# Shaping an antibody interface against a DUF721 protein

The target is a DUF721 domain-containing protein from Reichenbachiellaceae. Its binding site is mostly helical and mixes charged side chains with nonpolar patches.

Target sequence: MKEDPIKSFRNAFQGFLKEENLEHTYKQKQVIADWEKIMGKTIASRTTKMFFNQKTLFVKLSSAPLKSEMQNSKAQIIELIEKEIGKGEVEDVRFL

Starting antibody Fv: VH: QVQLVESGGGVVRPGRSLRLSCAASGFTFSSFDMNWVRQAPGKGLEWVAYITMVTITTYYRDSVKGRFTISRDDSKNTLYLQMNSLRTEDTAVYYCARDVEKPLQELQGELVIDVWGLGTTVTVSS VL: DIVMTQSPLSLSVTPGEPASISCRSSQSLVNILGFNYLDWYLQKPGHSPQLLIYLASNRESGVPDRFSGSGSGTEYTLKISRVEAEDVGVYYCMQNLHSPLTFGQGTKLEIK

Modelled complex:
Amino acid sequence: MKEDPIKSFRNAFQGFLKEENLEHTYKQKQVIADWEKIMGKTIASRTTKMFFNQKTLFVKLSSAPLKSEMQNSKAQIIELIEKEIGKGEVEDVRFL
Amino acid sequence: QVQLVESGGGVVRPGRSLRLSCAASGFTFSSFDMNWVRQAPGKGLEWVAYITMVTITTYYRDSVKGRFTISRDDSKNTLYLQMNSLRTEDTAVYYCARDVEKPLQELQGELVIDVWGLGTTVTVSS
Amino acid sequence: DIVMTQSPLSLSVTPGEPASISCRSSQSLVNILGFNYLDWYLQKPGHSPQLLIYLASNRESGVPDRFSGSGSGTEYTLKISRVEAEDVGVYYCMQNLHSPLTFGQGTKLEIK
Repeated sequence: MKEDPIKSFRNAFQGFLKEENLEHTYKQKQVIADWEKIMGKTIASRTTKMFFNQKTLFVKLSSAPLKSEMQNSKAQIIELIEKEIGKGEVEDVRFL
Repeated sequence: QVQLVESGGGVVRPGRSLRLSCAASGFTFSSFDMNWVRQAPGKGLEWVAYITMVTITTYYRDSVKGRFTISRDDSKNTLYLQMNSLRTEDTAVYYCARDVEKPLQELQGELVIDVWGLGTTVTVSS
Repeated sequence: DIVMTQSPLSLSVTPGEPASISCRSSQSLVNILGFNYLDWYLQKPGHSPQLLIYLASNRESGVPDRFSGSGSGTEYTLKISRVEAEDVGVYYCMQNLHSPLTFGQGTKLEIK
């Protein structure tokens, strides 16, 4: 009994999507794990929480002056993150 | 007066453990990140570990990861270094050191190690 | 790891004369905000280290104004305009940008 070719294609496609989702999640976890390496000691020591919502990285900072400076440097911060995990993985960074 | 005083050093054989303490006074200990830095006899300074005040996040030099644990007890104003599986190359004077926010261009504080303790000596020999 | 290289490793200076110590890092010490994460420490004989200069050029409170720091990127200099007997000890540069924090080898300053 031969497998339906359309069913087989759909199963392979769904497997591909699961693998791609896992890779994306892994890259997001890598940014969080490597935050000190990417941004340095001072910024990491004042970061209290980080999380992704889709392709937006949210970063809570315990220092209001640091938050203000980081908001003015978003493009540079995204560039540093892209050096670590590749382009297109982070579209925006927001500071809380 | 800001002061850091280490204790708990001693002479031990390789493979044994020691726990260092650093008693802090003259400042609000819970508001500061803290470090351990060591200096082998006749050698330069070597950073060991630091711990943040807010999330109690810890960082270690590679040669001590898995063997040393930095911790803090803010209710006792005390920093700790638990040193397990000690090796002869861990022989050094151990300093605790405070990170402080220093003003920079009138607006922003940056973390800088400003105050060092007196040091406590750890000797690991057979 | 960021390697910090000091030069010279030893200095013998006549009192009243200037001294200069250089520090080179294996990579830039400039963070995203544009600050140079290079600090200078003095360890006097028999004492723990003390902060002299932070972030390349800012003098710590209580440090005499004969001490000054300069430099950016990968090259930094500590200068003492007129060396005094109390300046004897070992000078260390330290990068404060990324863990592991790393020190130069030290420069021993002695009086002639």

All structures and binding changes described here are computational predictions, not experimental observations. Numbering runs sequentially along each chain. Antibody residues are marked VH or VL, and unmarked residues belong to the target.

At the start, VH Asp99 forms a salt bridge with Lys41, while VH Asp33 and VH Glu101 pair with Arg46. Each variant is built on the parent sequence, meaning the best design so far.

## The light-chain edge and VH CDR2

VL Leu33Thr changes a CDR1 leucine that rests against Glu69. Predicted affinity improves over the starting design, and the mutation is kept. The threonine only grazes Ile43, but hydrogen bonds appear from VH Tyr50 to Glu36 and from VH Glu110 to Thr42. A smaller, more polar residue may let the antibody settle better.

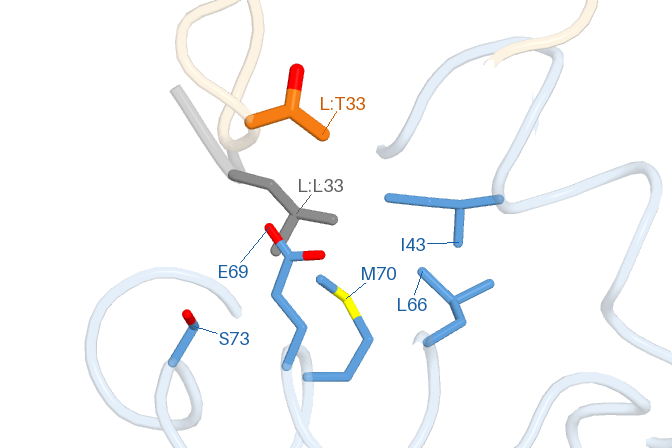
VL Leu33Thr, with the old side chain gray, the new one orange, and target residues including Ile43 and Glu69 blue. Throughout, dashed lines are the polar contacts of just the one model drawn; the discussion ignores those that don't recur across predictions.

VH Thr52Ala trims a CDR2 side chain that lies against Ser45. This sharply lowers predicted affinity, so the parent sequence stands. No reliable bound structure emerges, though alanine may be too small to support the contact.

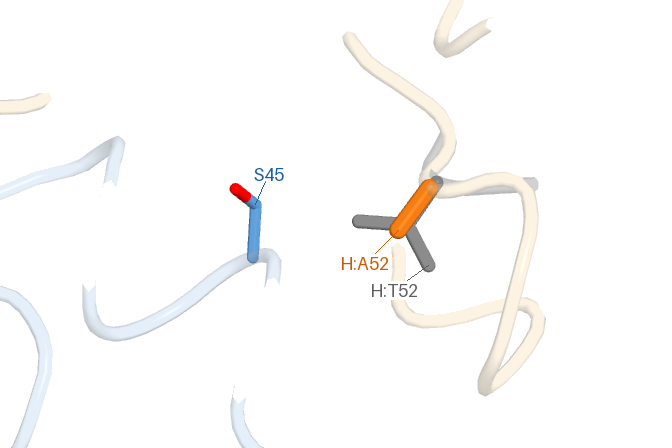
VH Thr52Ala beside target Ser45.

VH Met53Arg replaces a methionine that brushes Arg46. The variant is predicted to bind more readily and becomes the parent sequence. VH Asp33 gains a hydrogen bond to Ser45, and VH Glu101 packs against Arg46. The new arginine itself sits near Arg46, a normally repulsive pairing that nearby acidic residues may offset.

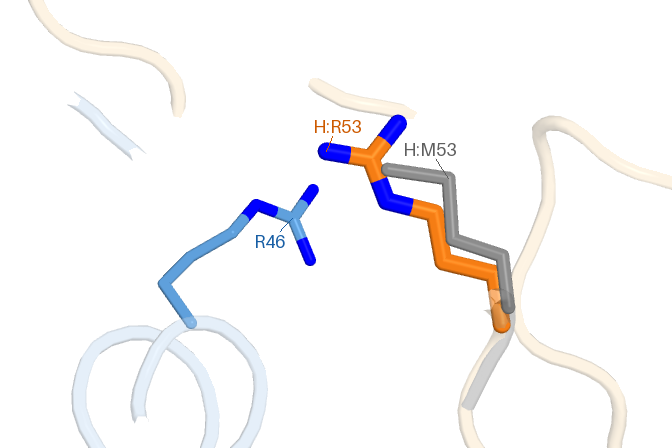
VH Met53Arg beside target Arg46.

## Around Glu36 and Lys41

VH Tyr50Leu + VL Ser99His alters a tyrosine lying against Lys41 and a CDR3 serine hydrogen-bonded to Glu36. Predicted affinity falls far below that of the parent sequence, and both mutations are dropped. The complex cannot be modelled with confidence. Losing the aromatic ring is a plausible cause, but either change could be responsible.

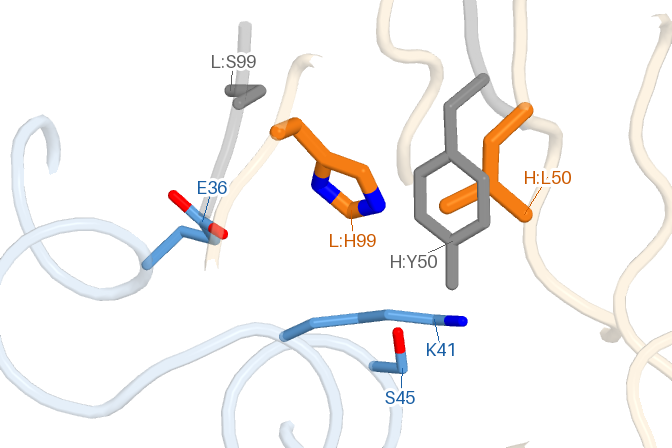
VH Tyr50Leu + VL Ser99His with target Glu36, Lys41 and Ser45.

VH Leu107Arg + VL Ser99Phe changes the same serine and a CDR3 leucine that touches Pro65. The pair raises predicted affinity and is carried forward. The arginine forms a salt bridge with Glu69, while the phenylalanine keeps the backbone hydrogen bond to Glu36 and lies against Glu36 and Lys41. Charge pairing and added packing may both contribute.

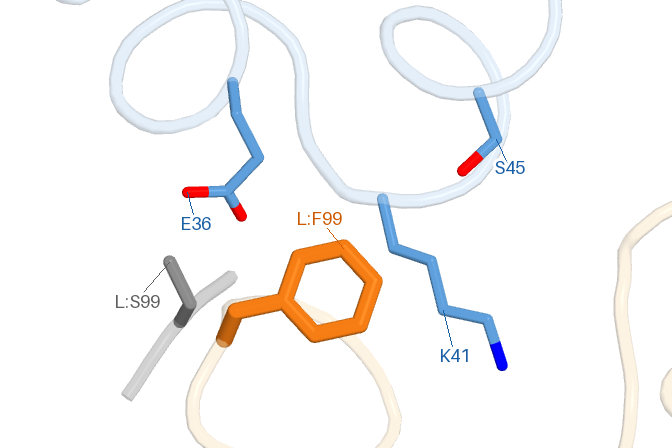
VL Ser99Phe with target Glu36, Lys41 and Ser45.

VL Phe99Leu exchanges that ring over Glu36 and Lys41 for a smaller aliphatic group. The variant is expected to bind less readily, so phenylalanine stays. Leucine reaches the same target residues, but VL Asn96 no longer packs against Lys41. A broad ring probably covers the hydrocarbon parts of these charged side chains better.

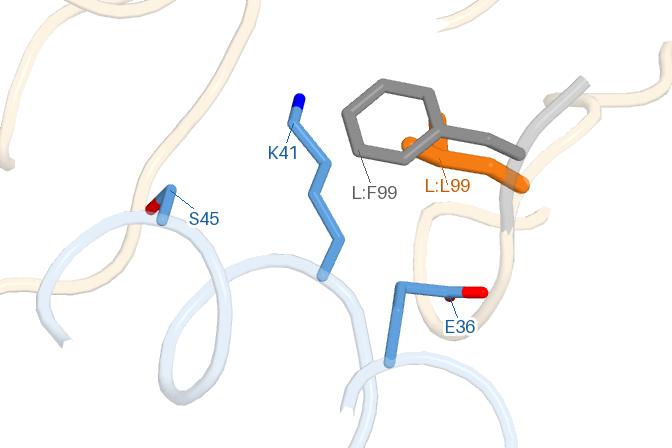
VL Phe99Leu with target Glu36, Lys41 and Ser45.

VL Asn31His + VL Phe99Asp replaces the ring along with a CDR1 asparagine that hydrogen-bonds to the Met39 backbone. Computed affinity is greatly diminished, and the parent sequence stands. There is no dependable structure to explain why. Aspartate might repel Glu36, and histidine might disrupt the bond to Met39.

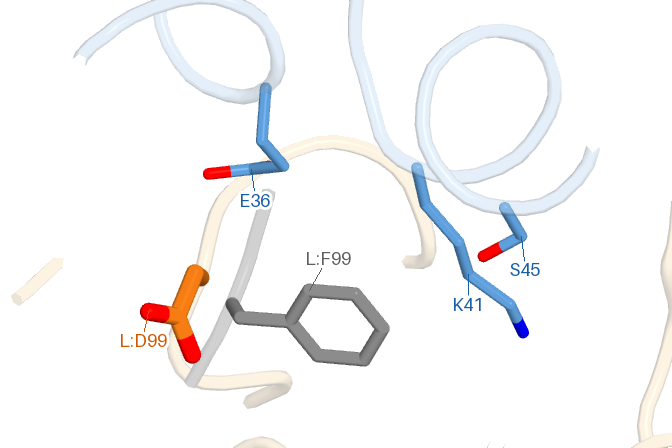
VL Phe99Asp, overlaid on the parent's pose, with target Glu36, Lys41 and Ser45.

VH Leu111Phe + VL Phe99Leu again removes the ring over Glu36, and enlarges a CDR3 leucine that touches Arg46 and bonds to Thr42 through its backbone. This lowers predicted affinity steeply, and neither mutation is kept. VH Phe111 presses against Ser45 and Arg46, and the salt bridge from VH Asp33 to Arg46 disappears. Since VL Phe99Leu alone costs less, the added bulk probably does further harm.

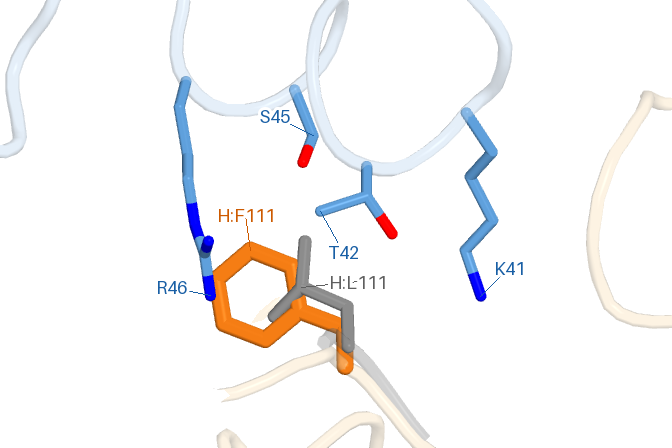
VH Leu111Phe with target Lys41, Thr42, Ser45 and Arg46.

VH Tyr50Ala + VH Asp99Tyr changes two partners of Lys41, one providing packing and the other a salt bridge. The variant is predicted to bind far less readily and is set aside. The alanine makes no lasting contact, and the new tyrosine touches Lys41 without balancing its charge. Either loss could account for the decline.

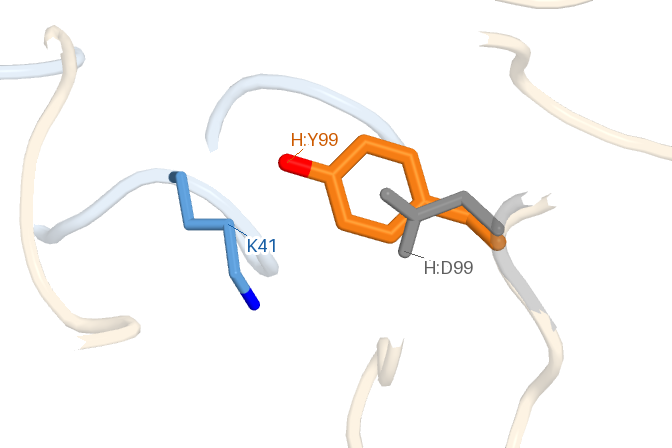
VH Asp99Tyr beside target Lys41.

## VH CDR3 between Arg46 and Glu69

VH Gln108Trp + VL Ile32Thr alters a glutamine against Pro65 and Leu66, and an isoleucine against Gln76, Ile77 and Leu80. Predicted affinity is diminished, so the parent sequence remains. Tryptophan adds contacts with Thr42 and Ile43, but VH Glu110 loses its hydrogen bond to Thr42, and the threonine reaches only Leu80. Crowding or lost nonpolar contact may outweigh the added surface.

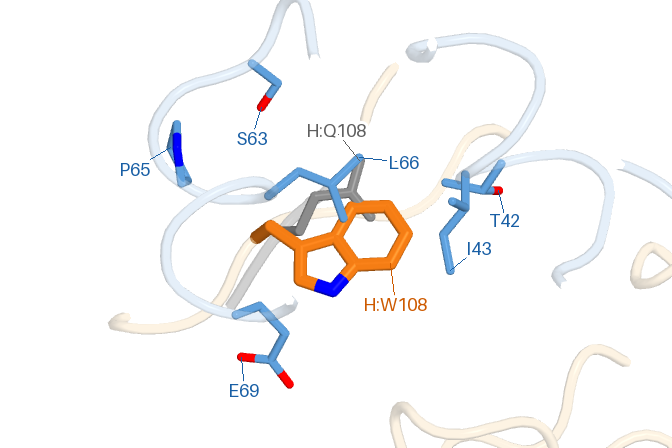
VH Gln108Trp with target Thr42, Ile43, Pro65 and Leu66.

VH Gln108Ala shortens the same glutamine beside Pro65 and Leu66. It raises predicted affinity and is kept. Alanine retains both contacts, adds one with Glu69, and hydrogen-bonds to that glutamate through its backbone. A small side chain apparently lets the loop approach more closely.

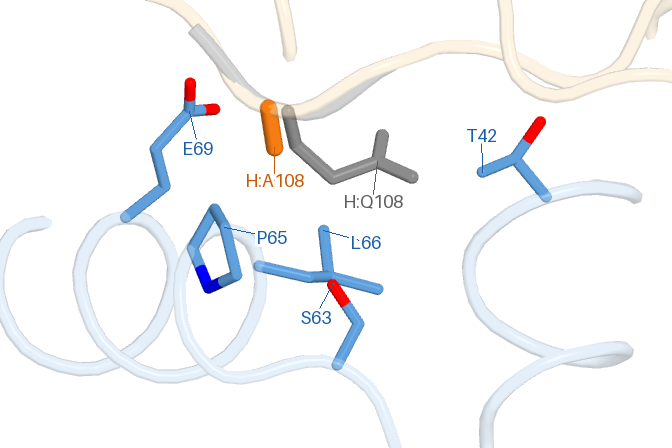
VH Gln108Ala with target Pro65, Leu66 and Glu69.

VH Leu111Asp puts a negative charge where leucine contacts Thr42 and Arg46. The variant is expected to bind about as readily as the parent sequence, which is retained. The aspartate forms a salt bridge with Arg46 while VH Asp33 loses its own, suggesting an exchange of partners with no net gain.

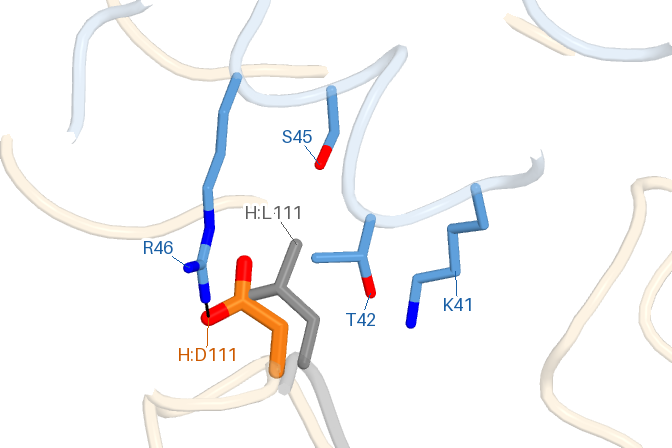
VH Leu111Asp with target Thr42, Ser45 and Arg46.

VH Arg107Ile + VH Leu111Ile changes that leucine and the arginine paired with Glu69. Predicted affinity drops sharply, and the pair is discarded. VH Ile111 still contacts Thr42 and Arg46, but Glu69 loses both its salt bridge and its hydrogen bond from VH Ala108. Those losses offer a likely explanation, although the mutations are not tested separately.

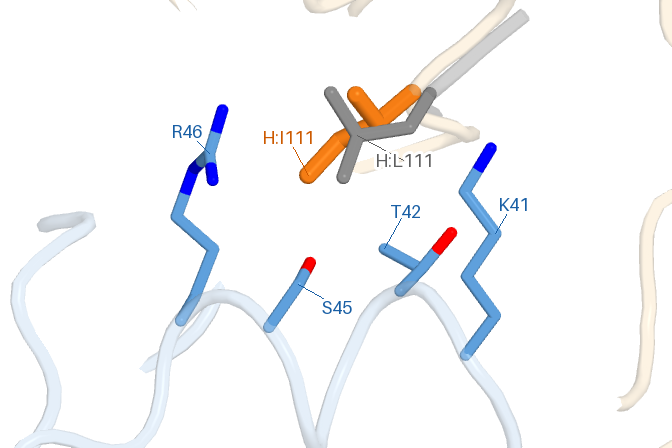
VH Leu111Ile with target Lys41, Thr42 and Arg46.

VH Lys102Tyr + VH Leu111Asp again replaces the leucine by Thr42 and Arg46, together with a lysine that has no stable target contact. This leaves predicted affinity about unchanged, and neither mutation is adopted. The tyrosine only skims Arg46. The aspartate gains several polar contacts, but these seem to be offset as VH Asp33 releases Arg46 and VH Thr52 leaves Ser45.

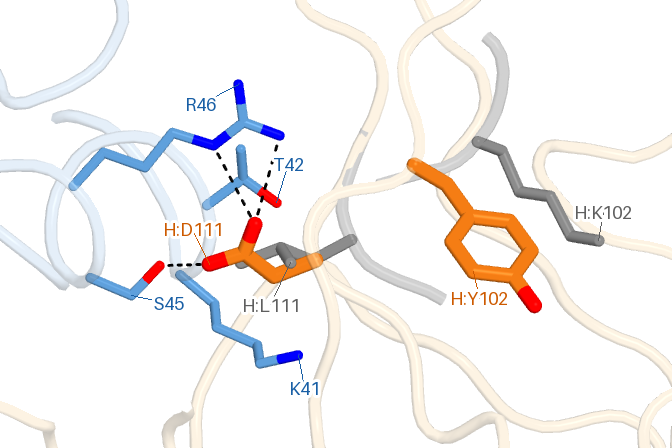
VH Lys102Tyr + VH Leu111Asp with target Lys41, Thr42, Ser45 and Arg46.

## Along Thr42, Ser45 and Arg46

VH Thr52Asn offers a different polar group in place of the threonine against Ser45. The variant is modelled to bind about as readily as the parent sequence, so threonine stays. Asparagine hydrogen-bonds to the Ser45 backbone, perhaps compensating for losses that include the VH Asp33 salt bridge.

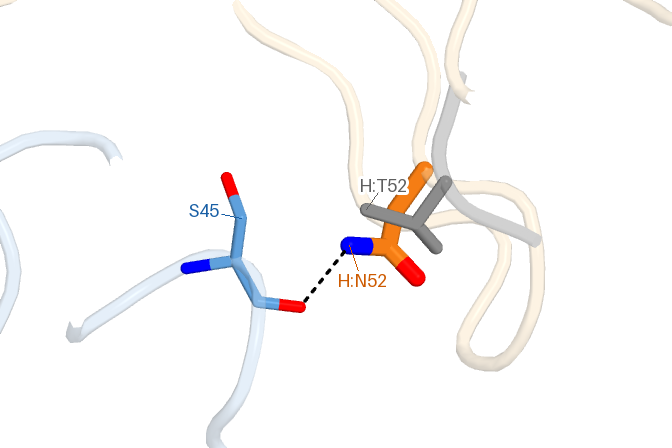
VH Thr52Asn beside target Ser45.

VH Val54Asp + VH Glu110Gln changes a valine with no persistent contact and a glutamate that touches and hydrogen-bonds to Thr42. Predicted affinity improves, and both mutations enter the parent sequence. The aspartate just reaches Thr48, and the glutamine touches Thr42 without the hydrogen bond. These contacts do not explain the gain, which may arise indirectly as VH Tyr50 packs against Ser45 and hydrogen-bonds to it.

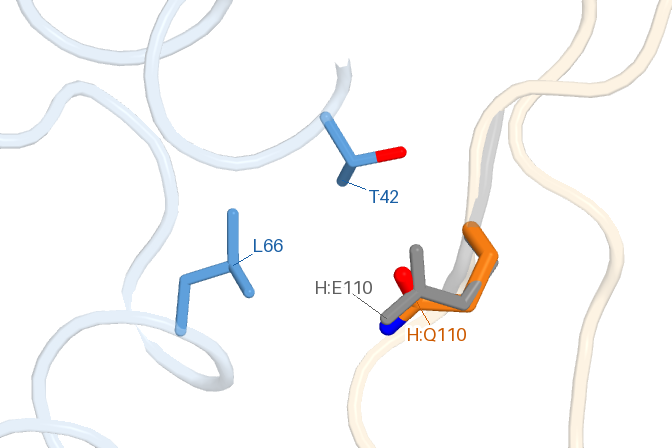
VH Glu110Gln with target Thr42 and Leu66.

VH Arg53Ser removes the arginine lying against Arg46. It leaves predicted affinity essentially unchanged and is not adopted. Serine makes no regular contact, so lost packing and relieved repulsion may roughly cancel.

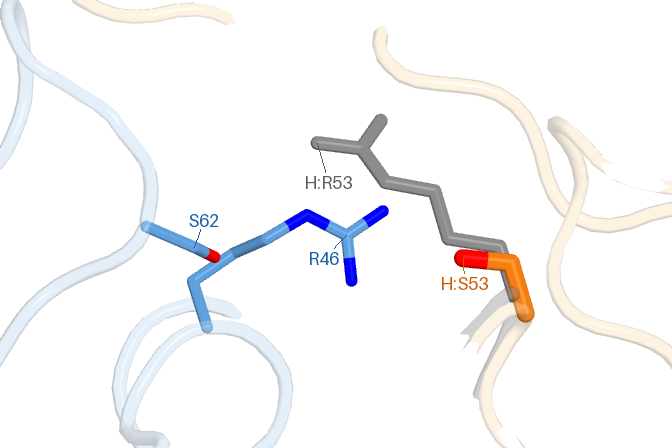
VH Arg53Ser with target Arg46 and Ser62.

VH Glu101Asp + VH Gln110Glu shortens a glutamate that packs and pairs with Arg46, and restores the acid beside Thr42. The variant is predicted to bind less readily, and the parent sequence stands. The salt bridge survives and the Thr42 hydrogen bond returns, but VH positions 53 and 101 no longer pack against Arg46. Shorter reach, the restored charge, or both may be responsible.

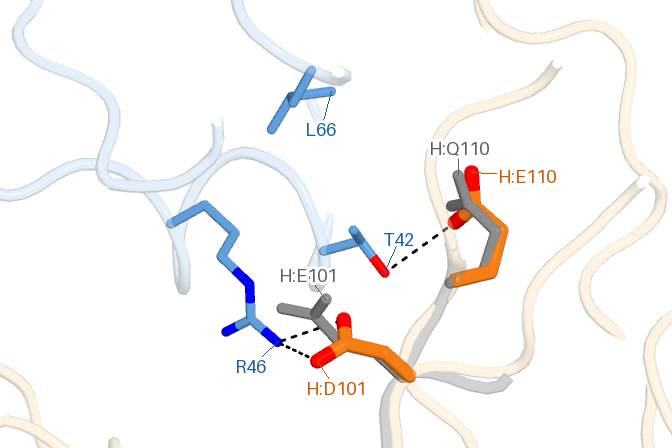
VH Glu101Asp + VH Gln110Glu with target Thr42, Arg46 and Leu66.

## The interface as a whole

The best design carries VH Met53Arg + Val54Asp + Leu107Arg + Gln108Ala + Glu110Gln and VL Leu33Thr + Ser99Phe. It is predicted to bind far better than the starting antibody, and its interface is modelled with confidence.

Final sequence: VH: QVQLVESGGGVVRPGRSLRLSCAASGFTFSSFDMNWVRQAPGKGLEWVAYITRDTITTYYRDSVKGRFTISRDDSKNTLYLQMNSLRTEDTAVYYCARDVEKPLQERAGQLVIDVWGLGTTVTVSS VL: DIVMTQSPLSLSVTPGEPASISCRSSQSLVNITGFNYLDWYLQKPGHSPQLLIYLASNRESGVPDRFSGSGSGTEYTLKISRVEAEDVGVYYCMQNLHFPLTFGQGTKLEIK

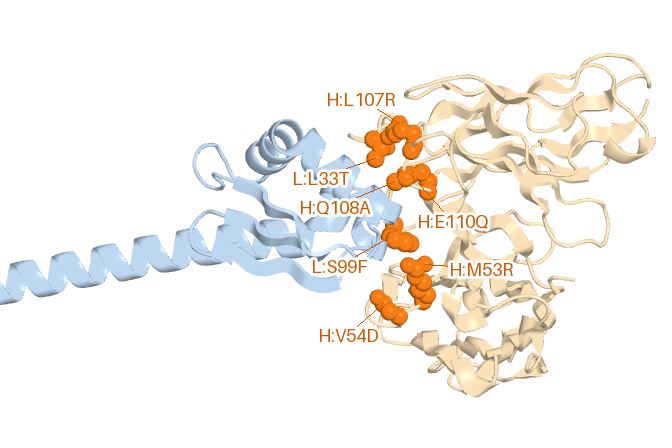
The final complex, with the target pale blue, the antibody pale orange, and side chains that differ from the start as orange spheres.

The predictions favor a binder that both pairs with the target's charges and packs against the side chains that bear them. Lys41 takes an acid at VH 99, with aromatic rings at VH 50 and VL 99, the latter also covering Glu36. Arg46 takes aspartate at VH 33 and glutamate at VH 101. Glu69 suits arginine at VH 107 beside a small residue at VH 108.

Around this core, the predictions favor threonine or asparagine at VH 52 and leucine or aspartate at VH 111, while VH 53 accepts arginine or serine. The best design also keeps VL Asn31 bonded to Met39 and the nonpolar VL Ile32 against Ile77 and Leu80.

Single mutations argue against alanine at VH 52 and leucine at VL 99. With less certainty, paired mutations argue against bulky rings at VH 108 or VH 111, an acid at VL 99, and giving up VH Tyr50 or the salt bridges to Lys41 and Glu69.